# Remodelling a nanobody against a ferritin-like protein from *Lactobacillus iners*

The target is a ferritin-like protein from *Lactobacillus iners*, and the binder is a nanobody. Each is numbered sequentially along the chain shown.

Target sequence: MKYPKTKEILNEAVADLIKLHLVVHQHHWYMRGERFLKLHPYLDEVMDELSEQLDLAAERIVILDGNPCSSLKEVLEKSKIKESEGDYNLTINERFSIIVDDLRQLRDLYQKGIRISAEEGDDSTNDMLILFNTSVEKRIWMMSAELDQAPKNDD

Starting nanobody sequence: QVQLVETGGGLVQAGGSLRLSCAASGSIDDILLMGWFRQAPGKEREFVATISSRSGYAYYADSVKGRFTISRDNGKNMVYLQMHSLKPEDTAIYYCAALDNHNFKNVNAVSYWGQGTQVTVSS

Computed backbone of the complex, before any changes:
Amino acid sequence: MKYPKTKEILNEAVADLIKLHLVVHQHHWYMRGERFLKLHPYLDEVMDELSEQLDLAAERIVILDGNPCSSLKEVLEKSKIKESEGDYNLTINERFSIIVDDLRQLRDLYQKGIRISAEEGDDSTNDMLILFNTSVEKRIWMMSAELDQAPKNDD
Amino acid sequence: QVQLVETGGGLVQAGGSLRLSCAASGSIDDILLMGWFRQAPGKEREFVATISSRSGYAYYADSVKGRFTISRDNGKNMVYLQMHSLKPEDTAIYYCAALDNHNFKNVNAVSYWGQGTQVTVSS
């Protein structure tokens, strides 16, 4: 097995991406409020980015002769994304704050994967995860700006 | 296990200020929110303020919004509650809280509690 740690990190990402996609979808469904018409469709863009990253990460595992996480049982066992039942009583700002926190967790995982793939010499996975990290940092900035907050990506 | 230690409570006259501090130690990596709940005599414990450990976004109860400010020290696992324009109604035991979930105002979702510090506001 040439890239064992890289494949494990990719599988953690697959699990987080599957779970976070549902978390964002739930906020999309339960959202109400003044900015709904603008921000409801905005979450479609977030979900599309998560879906694209999911497919690329899972396919990279297959390309490396691995087995991507692909059942709800595996997702629940591997993902550290926290979920809850839907709640109409959350404001749009509270929903965006929760999503930003989850995107930061995904960013931390991507940064760990960048280090691990570099250590193992998997340049193609390293390049892919750098692009994912760029995308997630931009999304964190944009959603934080909606909350009148700095992105805090220079931590 | 997470341990939370509050300091800064005391007696103050109405209109005065106090600053509460909470130090967190132990297995803090999974903590998503830290903050403060309070319990007045004869009342249930209620949400005051919480702050995200990741983004620093702050949540406030309506009754304290504009008067209280929650903040954190990124390097020291410290959370602070700066209280201004204190009212007799703010008299309560203030508990530091840590949550490993996103339920930022739900007392039943708190994962760890501190011992509490008394705040008394005299008229």
């Amino acid at each position: 097995m040439k890239y064992p740690k890289t494949k494990e990190i990719l599988n953690e990402a697959v699990a987080d991406l599957i779970k976070l996609h549902l978390v964002v979808h739930q906020h999309h469904w339960y959202m109400r409020g003044e900015r709904f018409l603008k921000l409801h469709p905005y979450l479609d863009e977030v979900m599309d980015e998560l879906s694209e990253q999911l497919d690329l990460a899972a396919e990279r595992i297959v390309i490396l002769d691995g087995n991507p996480c692909s059942s709800l049982k595996e997702v629940l066992e591997k993902s550290k994304i926290k979920e809850s039942e839907g709640d109409y009583n959350l404001t749009i700002n509270e929903r965006f704050s929760i999503i930003v926190d989850d995107l930061r967790q995904l960013r931390d995982l991507y940064q760990k994967g960048i280090r691990i793939s570099a250590e193992e010499g998997d340049d193609s996975t390293n390049d892919m995860l750098i692009l994912f990290n760029t995308s997630v940092e931009k999304r964190i900035w944009m959603m934080s700006a909606e909350l009148d907050q700095a992105p805090k990506n220079d931590d | 296990q997470v341990q939370l230690v509050e300091t800064g409570g005391g007696l103050v006259q109405a209109g005065g200020s106090l600053r509460l501090s909470c130090a967190a130690s132990g297995s803090i990596d999974d903590i998503l929110l830290m903050g403060w709940f309070r319990q007045a005599p004869g009342k249930e414990r209620e949400f005051v303020a919480t702050i995200s450990s990741r983004s620093g976004y702050a949540y406030y109860a309506d009754s304290v919004k504009g008067r209280f400010t929650i903040s954190r020290d990124n390097g020291k696992n410290m959370v602070y509650l700066q209280m201004h324009s204190l009212k007799p109604e703010d008299t309560a035991i203030y508990y530091c809280a840590a949550l490993d979930n996103h339920n930022f105002k739900n007392v039943n979702a708190v994962s760890y509690w501190g011992q509490g510090t008394q705040v008394t506001v005299s008229s």

Every structure and every binding effect described here is a computational prediction, not a measurement.

## 1. Y59->H

This variant replaces the tyrosine at position 59, in CDR2, with histidine. The mutation is predicted to be tolerated, with affinity about level with the starting nanobody, which therefore remains the working design. In the starting model, binder Y59 lies against target E94 and hydrogen-bonds to target S97. H59 keeps both contacts, and binder K105 gains a salt bridge with E94. Histidine is also aromatic and polar, which may be why it can stand in for tyrosine here.

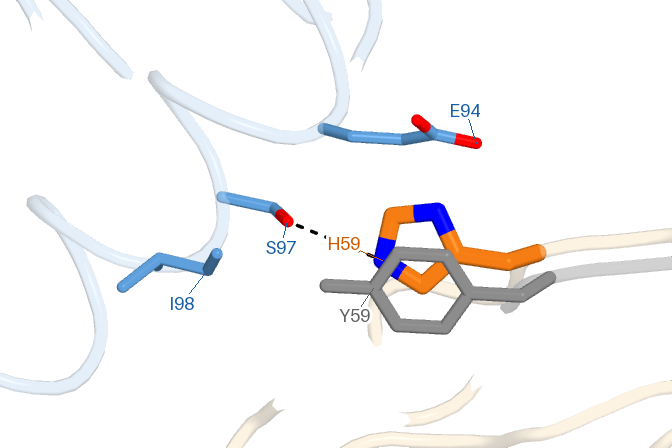
Y59->H near target residues E94, S97 and I98, with the old side chain in gray, the new one in orange and the target in blue. Each close-up shows one of several predicted models, with close polar atoms joined by dashes; only those that persist from model to model count as bonds in the text.

## 2. L32->K/S55->D

Here a CDR1 leucine becomes lysine and a CDR2 serine becomes aspartate. The pair is predicted to bind far more weakly, so neither mutation is kept. In the working design, L32 rests on target K82. S55 hydrogen-bonds to target D101, and its backbone bonds to D101 and K152. The variant has no reliable modelled pose, so its new contacts cannot be read. One plausible problem is that D55 brings a negative charge towards D101, but the mutations are made together and the loss cannot be assigned to either.

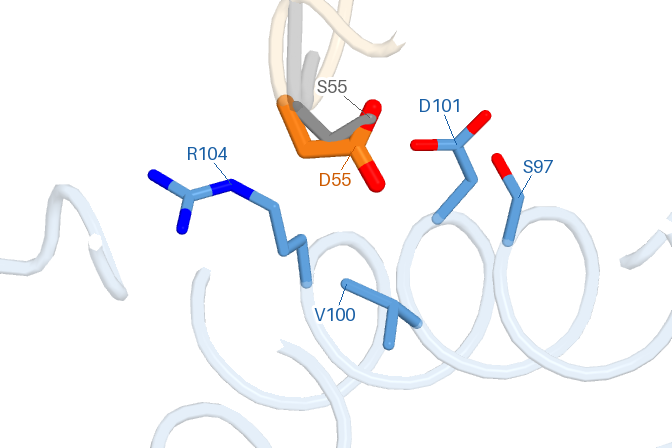
S55->D laid onto the earlier design's pose, with target residues S97, V100, D101 and R104.

## 3. Y57->F/D100->Q

The next variant removes the hydroxyl of Y57 in CDR2 and the charge of D100 in CDR3. It is expected to leave affinity essentially unchanged, and the working design stays as it is. Y57 sits against target S97, L147 and Q149; F57 keeps those neighbors and adds V100. Residue 100 only grazes target K82, before and after. Elsewhere, binder R54 gains a salt bridge with target D102, Y59 now also lies against S97, and H102 moves its hydrogen bond from D102 to D101. The Y57 hydroxyl makes no listed bond in this model, so losing it may cost little.

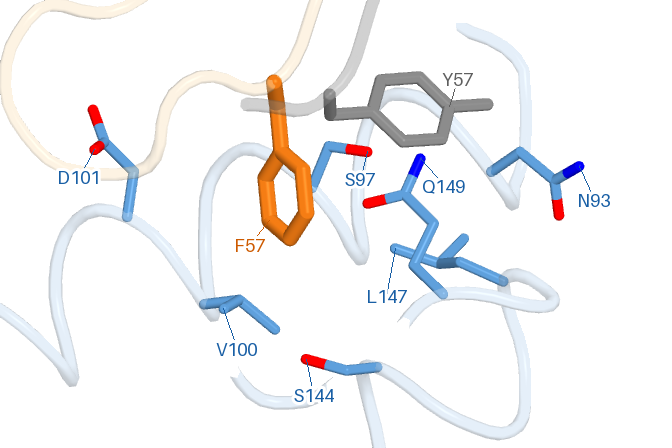
Y57->F beside target residues including S97, V100, L147 and Q149.

## 4. L32->F/Y59->F

This variant places phenylalanine at both position 32 and position 59. By the score it is far inferior to the working design, and both mutations are dropped. L32 starts out resting on target K82, while Y59 covers E94 and hydrogen-bonds to S97. The variant cannot be placed with confidence, so there are no new contacts to compare. Phenylalanine keeps the ring of Y59 but has no hydroxyl to bond with S97, which may contribute to the loss. The change at position 32 may matter too, and the pair does not separate them.

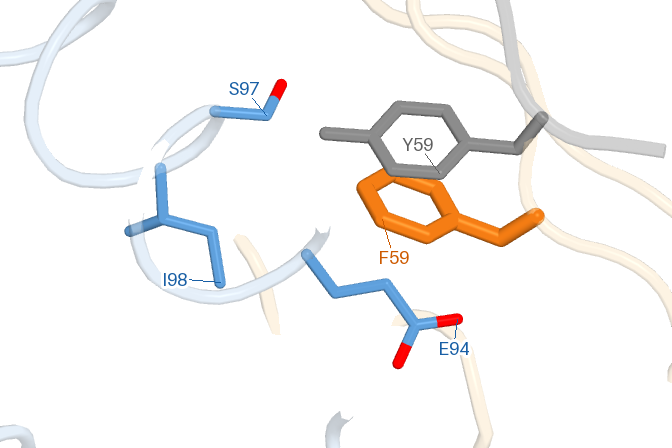
Y59->F near target residues E94, S97 and I98.

## 5. S55->D/Y57->R

Two neighboring CDR2 positions change together: S55 to aspartate and Y57 to arginine. The combination is predicted to be severely damaging, and the working design is retained. Before the change, S55 bonds to target D101 and, through its backbone, to D101 and K152, while Y57 lies against S97, L147 and Q149. No dependable pose emerges for the variant. Arginine brings a charge to a spot where Y57 touches L147, a greasy residue, and that may be unfavorable. D55 is an equally possible source of the loss.

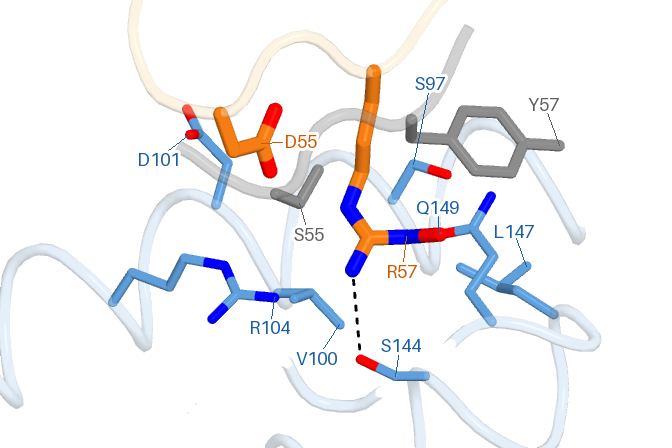
Y57->R and S55->D, with target residues including S97, D101, R104, L147 and Q149.

## 6. S55->R

Position 55 now changes alone, from serine to arginine. The variant is predicted to diminish binding greatly, so S55 stays. The serine's links to target D101 and K152 are as before, but the model offers no trustworthy arrangement for R55. A large, positively charged side chain close to K152 may be repelled by it, although the missing pose leaves this untested.

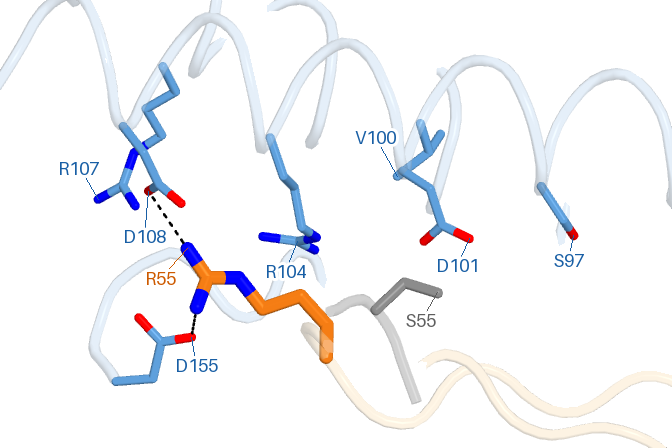
S55->R, with target residues including D101, R104, R107 and D108.

## 7. H102->K/N103->Y

Attention moves to CDR3, where H102 becomes lysine and N103 becomes tyrosine. This variant is expected to reduce affinity, and neither mutation is carried forward. In the working design, H102 lies against target I98 and D102 and hydrogen-bonds to D102, whereas N103 only skims S84. The variant's pose is too uncertain to interpret. Lysine could still attract acidic D102 but lacks histidine's ring, which may matter beside I98. The much larger tyrosine next door could equally be responsible.

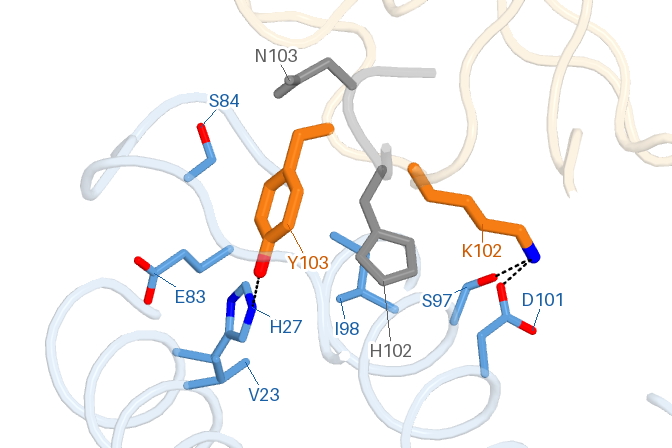
H102->K and N103->Y, with target residues including E83, S84, I98 and D101.

## 8. S52->F

A small polar serine in CDR2 gives way to phenylalanine. The variant is predicted to bind far more tightly, and with S52->F it becomes the working design. S52 had a single hydrogen bond to target D101; F52 instead lies across S97, I98 and D101. Y59 gains contact with N93 and S97 and a hydrogen bond to the backbone of N93. These gains come despite the loss of hydrogen bonds from S55 to D101 and from H102 to D102. The likely benefit is a large aromatic surface covering greasy I98 and its neighbors.

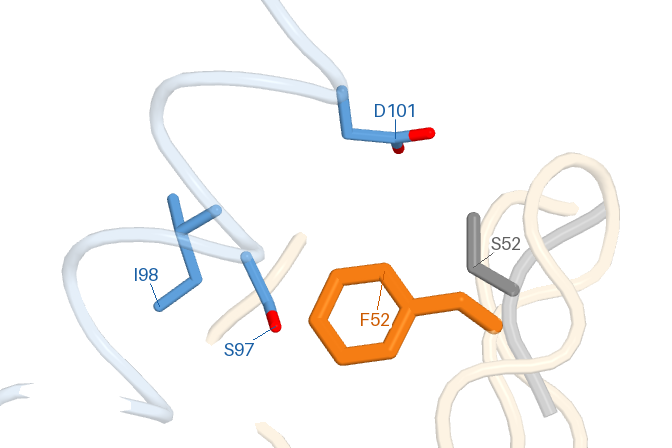
S52->F over target residues S97, I98 and D101.

## 9. Y57->V/N103->D

Building on F52, this variant shortens Y57 to valine and turns N103 into aspartate. The pair is predicted to be advantageous, and both mutations join the working design. The contacts do not explain why. In the F52 model, Y57 touches target S97, L147 and Q149 and hydrogen-bonds to S144; V57 keeps only Q149. D103 still sits against S84, as N103 did, but now places its negative charge near that of D87. On paper the interface has lost more than it gained, and the two mutations are not tested separately.

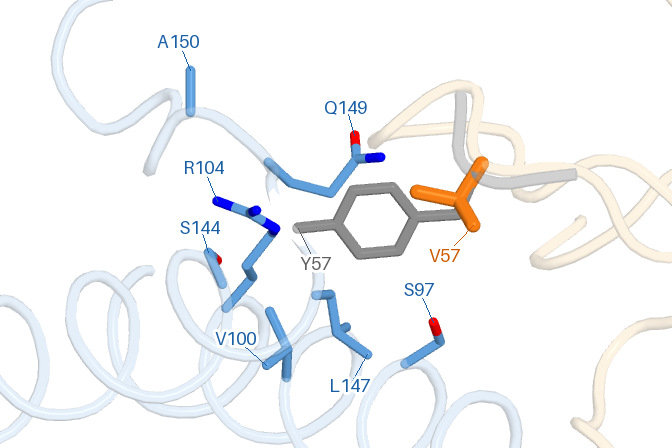
Y57->V near target residues including S97, S144, L147 and Q149.

## 10. S55->D/K105->R

Aspartate returns at position 55, this time alongside K105->R in CDR3. The variant is predicted to bind about as well as the working design, which does not change. D55 lies against target R104 and forms a salt bridge with it, while its backbone keeps the hydrogen bond to K152. R105 retains K105's salt bridge with E94 but loses its contact with L90 and its hydrogen bond to the backbone of N89. Binder R54 also trades a salt bridge with D108 for one with D101. A gain at 55 may be offsetting a loss at 105, though this pair alone cannot show it.

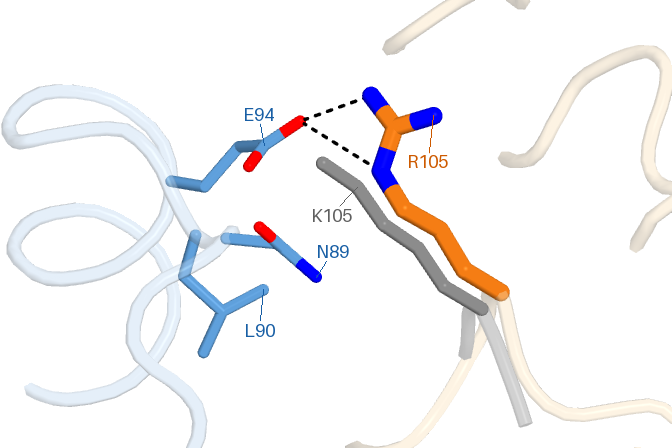
K105->R near target residues N89, L90 and E94.

## 11. L32->K/F104->Y

Lysine is tried again at position 32, now with tyrosine replacing F104 in CDR3. The model expects a large drop in affinity, so L32 and F104 both remain. In the working design, L32 only brushes target K82, D101 and Q105, while F104 lies against L90 and E94. The variant yields no pose worth reading. Tyrosine's added hydroxyl may sit poorly against greasy L90, but L32->K could be just as much to blame.

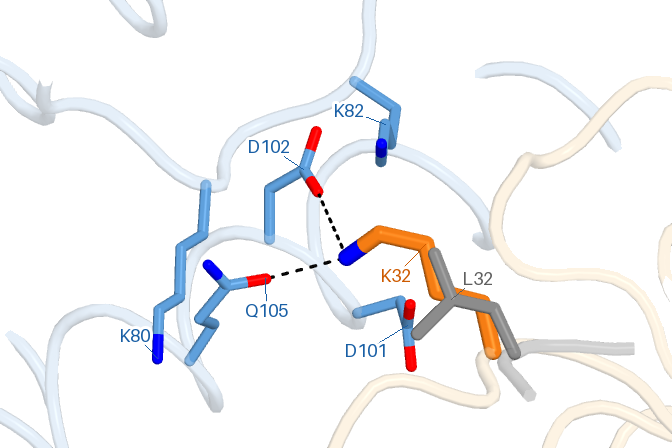
L32->K with target residues K80, K82, D101, D102 and Q105.

## 12. Y59->Q

This variant exchanges Y59 for glutamine. It is predicted to bind more weakly than the working design, and Y59 is kept. The tyrosine covers target N93, E94 and S97 and hydrogen-bonds to S97 and to the backbone of N93. Q59 merely grazes E94. Meanwhile, R54 swaps its salt bridge with D108 for one with D101. Glutamine is polar but has no ring, so it probably cannot replace the broad surface of tyrosine.

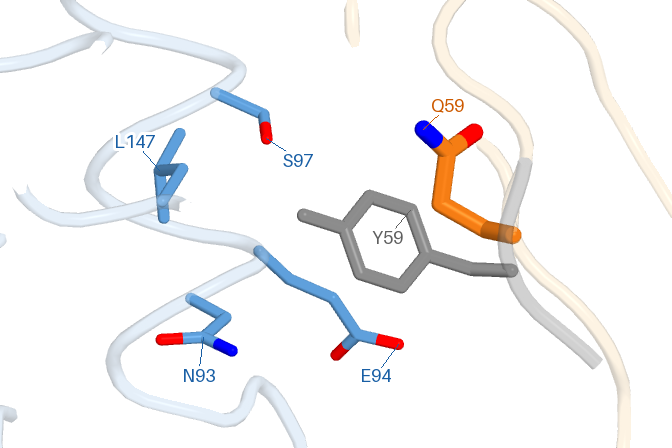
Y59->Q near target residues N93, E94, S97 and L147.

## 13. K105->R

Here the arginine at position 105 is tested by itself. The variant is inferior by the score, and K105 stays in the working design. As in the earlier pairing, the salt bridge to target E94 survives, while contact with L90 and the hydrogen bond to the backbone of N89 disappear. Keeping the charge alone is apparently not enough. Since S55->D/K105->R came out level, D55 may well have been compensating for this loss.

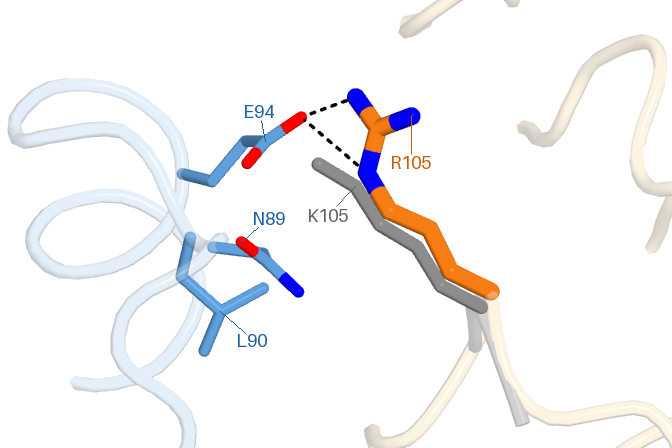
K105->R on its own, with target residues N89, L90 and E94.

## 14. F52->S/K105->R

The original serine is restored at position 52, together with K105->R. Predicted affinity falls steeply, and the working design keeps F52 and K105. F52 had covered target S97, I98 and D101, and K105 had contacted N89, L90 and E94; the variant has no confident placement to set against these. Arginine at 105 is costly alone, but by less, so losing the aromatic surface of F52 probably accounts for much of the fall.

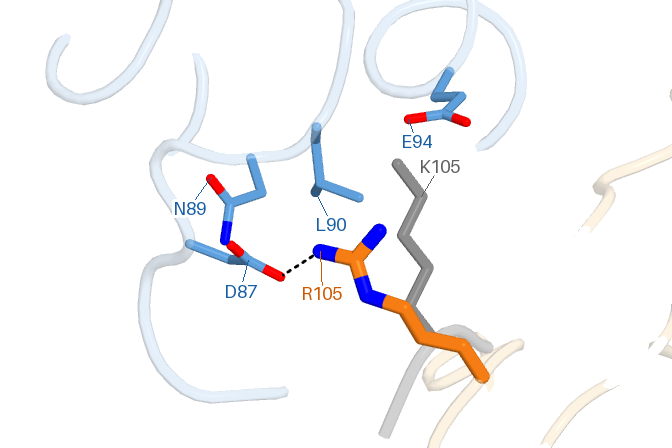
K105->R in the paired variant, with target residues D87, N89, L90 and E94.

## 15. Y59->R

Arginine now takes the place of Y59. The mutation is predicted to be highly damaging, and the tyrosine remains. Y59's contacts with target N93, E94 and S97 have no readable counterpart, because the pose of the variant is unreliable. Arginine might be expected to pair with acidic E94, yet the prediction gives no sign of a benefit. As with glutamine, the loss of the aromatic ring is a reasonable suspect.

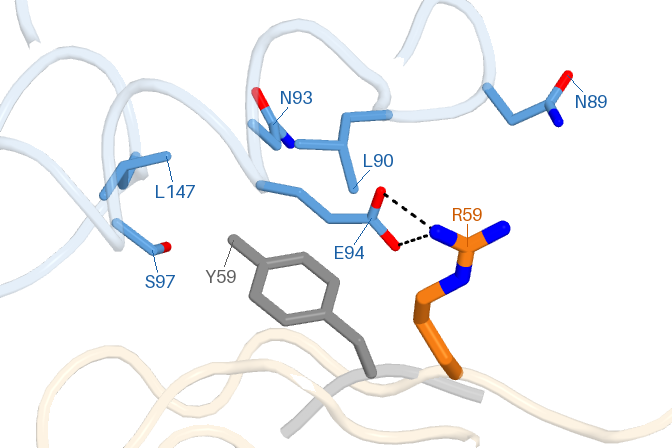
Y59->R, with target residues including L90, N93, E94 and S97.

## 16. L32->R/S55->D

This variant puts arginine at position 32 in CDR1 and aspartate at position 55 in CDR2. Together they are predicted to boost binding, and both enter the working design. L32 had only skimmed target K82, D101 and Q105. R32 forms salt bridges with D101 and D102 and hydrogen-bonds to Q105 and to the backbone of D101. D55 again makes its salt bridge with R104, and its backbone holds on to K152. Each new charge meets its opposite, a plausible source of the gain, though the share due to each mutation is not resolved.

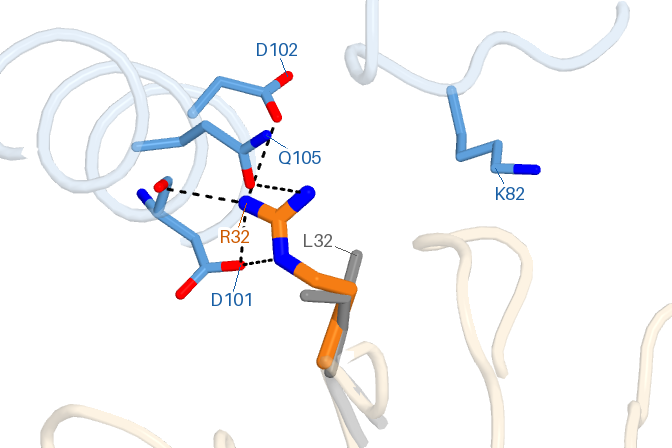
L32->R with target residues K82, D101, D102 and Q105.

## 17. N101->D/F104->L

Two CDR3 residues change: N101 to aspartate and F104 to leucine. The variant is predicted to bind far more weakly, and neither mutation is adopted. N101 rests on target K82, but its aspartate replacement only grazes K82 and E83. L104 still touches L90 and E94 and also reaches I98. Binder K105 gains contact with E94, while R32 loses its hydrogen bond to the backbone of target D101. These modest shifts do not account for so large a drop. The missing aromatic ring at 104 may contribute, but the pair leaves that open.

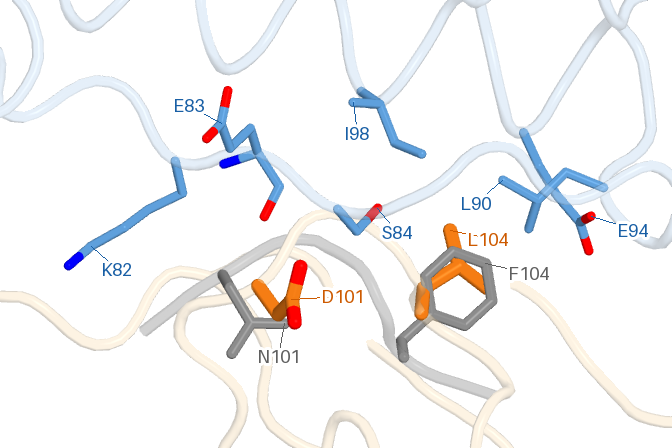
F104->L and N101->D, with target residues including K82, E83, L90, E94 and I98.

## 18. F52->L

The last variant trims F52 to leucine. It is expected to reduce affinity sharply, so F52 stays. Leucine still lies against target S97 and D101 but no longer reaches I98. It is greasy, as phenylalanine is, but smaller and without a ring, which suggests that hydrophobic character alone does not satisfy this position.

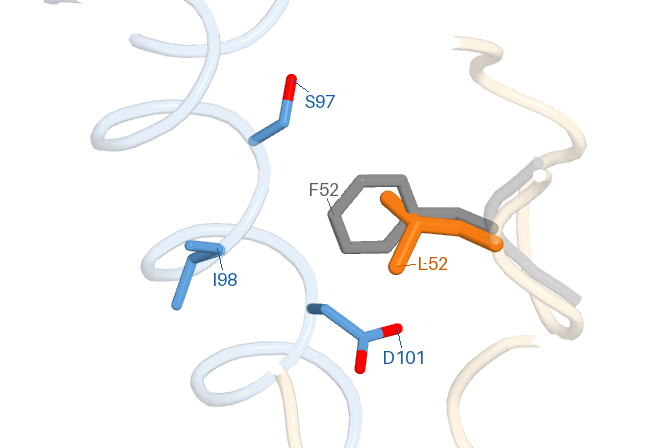
F52->L near target residues S97, I98 and D101.

## The final design

The best design overall is the L32->R/S55->D variant, which also carries S52->F, Y57->V and N103->D from earlier rounds. It is predicted to bind far more tightly than the starting nanobody, and its modelled interface is confident.

Final nanobody sequence: QVQLVETGGGLVQAGGSLRLSCAASGSIDDIRLMGWFRQAPGKEREFVATIFSRDGVAYYADSVKGRFTISRDNGKNMVYLQMHSLKPEDTAIYYCAALDNHDFKNVNAVSYWGQGTQVTVSS

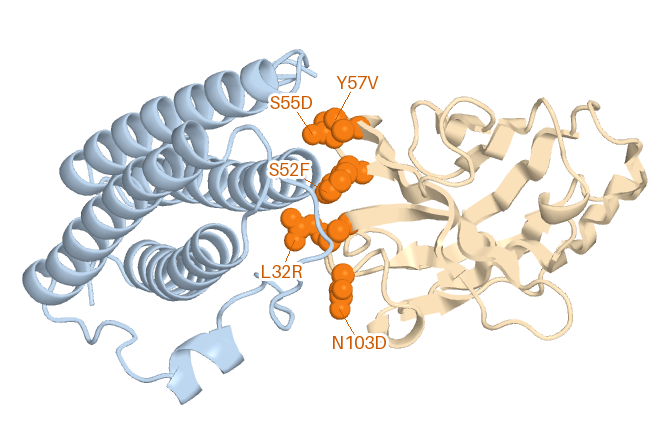
The whole final complex, with the target in pale blue, the nanobody in pale orange and the side chains that differ from the start as orange spheres.

## What this target wants from a binder

The predictions favor a binder that sets a large aromatic side chain at the center of the site and surrounds it with charges matched to the target's own.

Position 52 gives the clearest lesson. Phenylalanine over target S97, I98 and D101 is strongly favored, and neither serine nor leucine replaces it. Position 59 favors an aromatic ring that also carries a polar group, next to N93, E94 and S97. Histidine was tolerated there in the starting design, while glutamine and arginine were costly later on; phenylalanine failed only in a pair, so the value of the hydroxyl is less certain.

Around the center, charge matters. At position 32, arginine suits the acidic D101 and D102, but lysine did badly in both of its pairings, so positive charge alone is no guarantee. At position 55, aspartate can pair with R104, whereas arginine is strongly disfavored. Aspartate failed in two early pairs, before F52 was present, and its success came alongside other mutations, so its benefit probably depends on context. Position 105 prefers lysine, which reaches N89, L90 and E94, over arginine.

Other positions teach less. F104 lies against L90 and E94, and both replacements came in pairs that fared very badly, so keeping it is prudent. H102, beside I98 and D101, and N101, on K82, are also best left alone, though their changes were never isolated. Valine at 57 and aspartate at 103 arrived together with a gain that the contacts do not explain, so they are better treated as a successful pair than as a rule.

What to avoid, then, is shrinking the aromatic residue at 52, giving up the ring at 59, placing positive charge at 55, and assuming that lysine and arginine are interchangeable.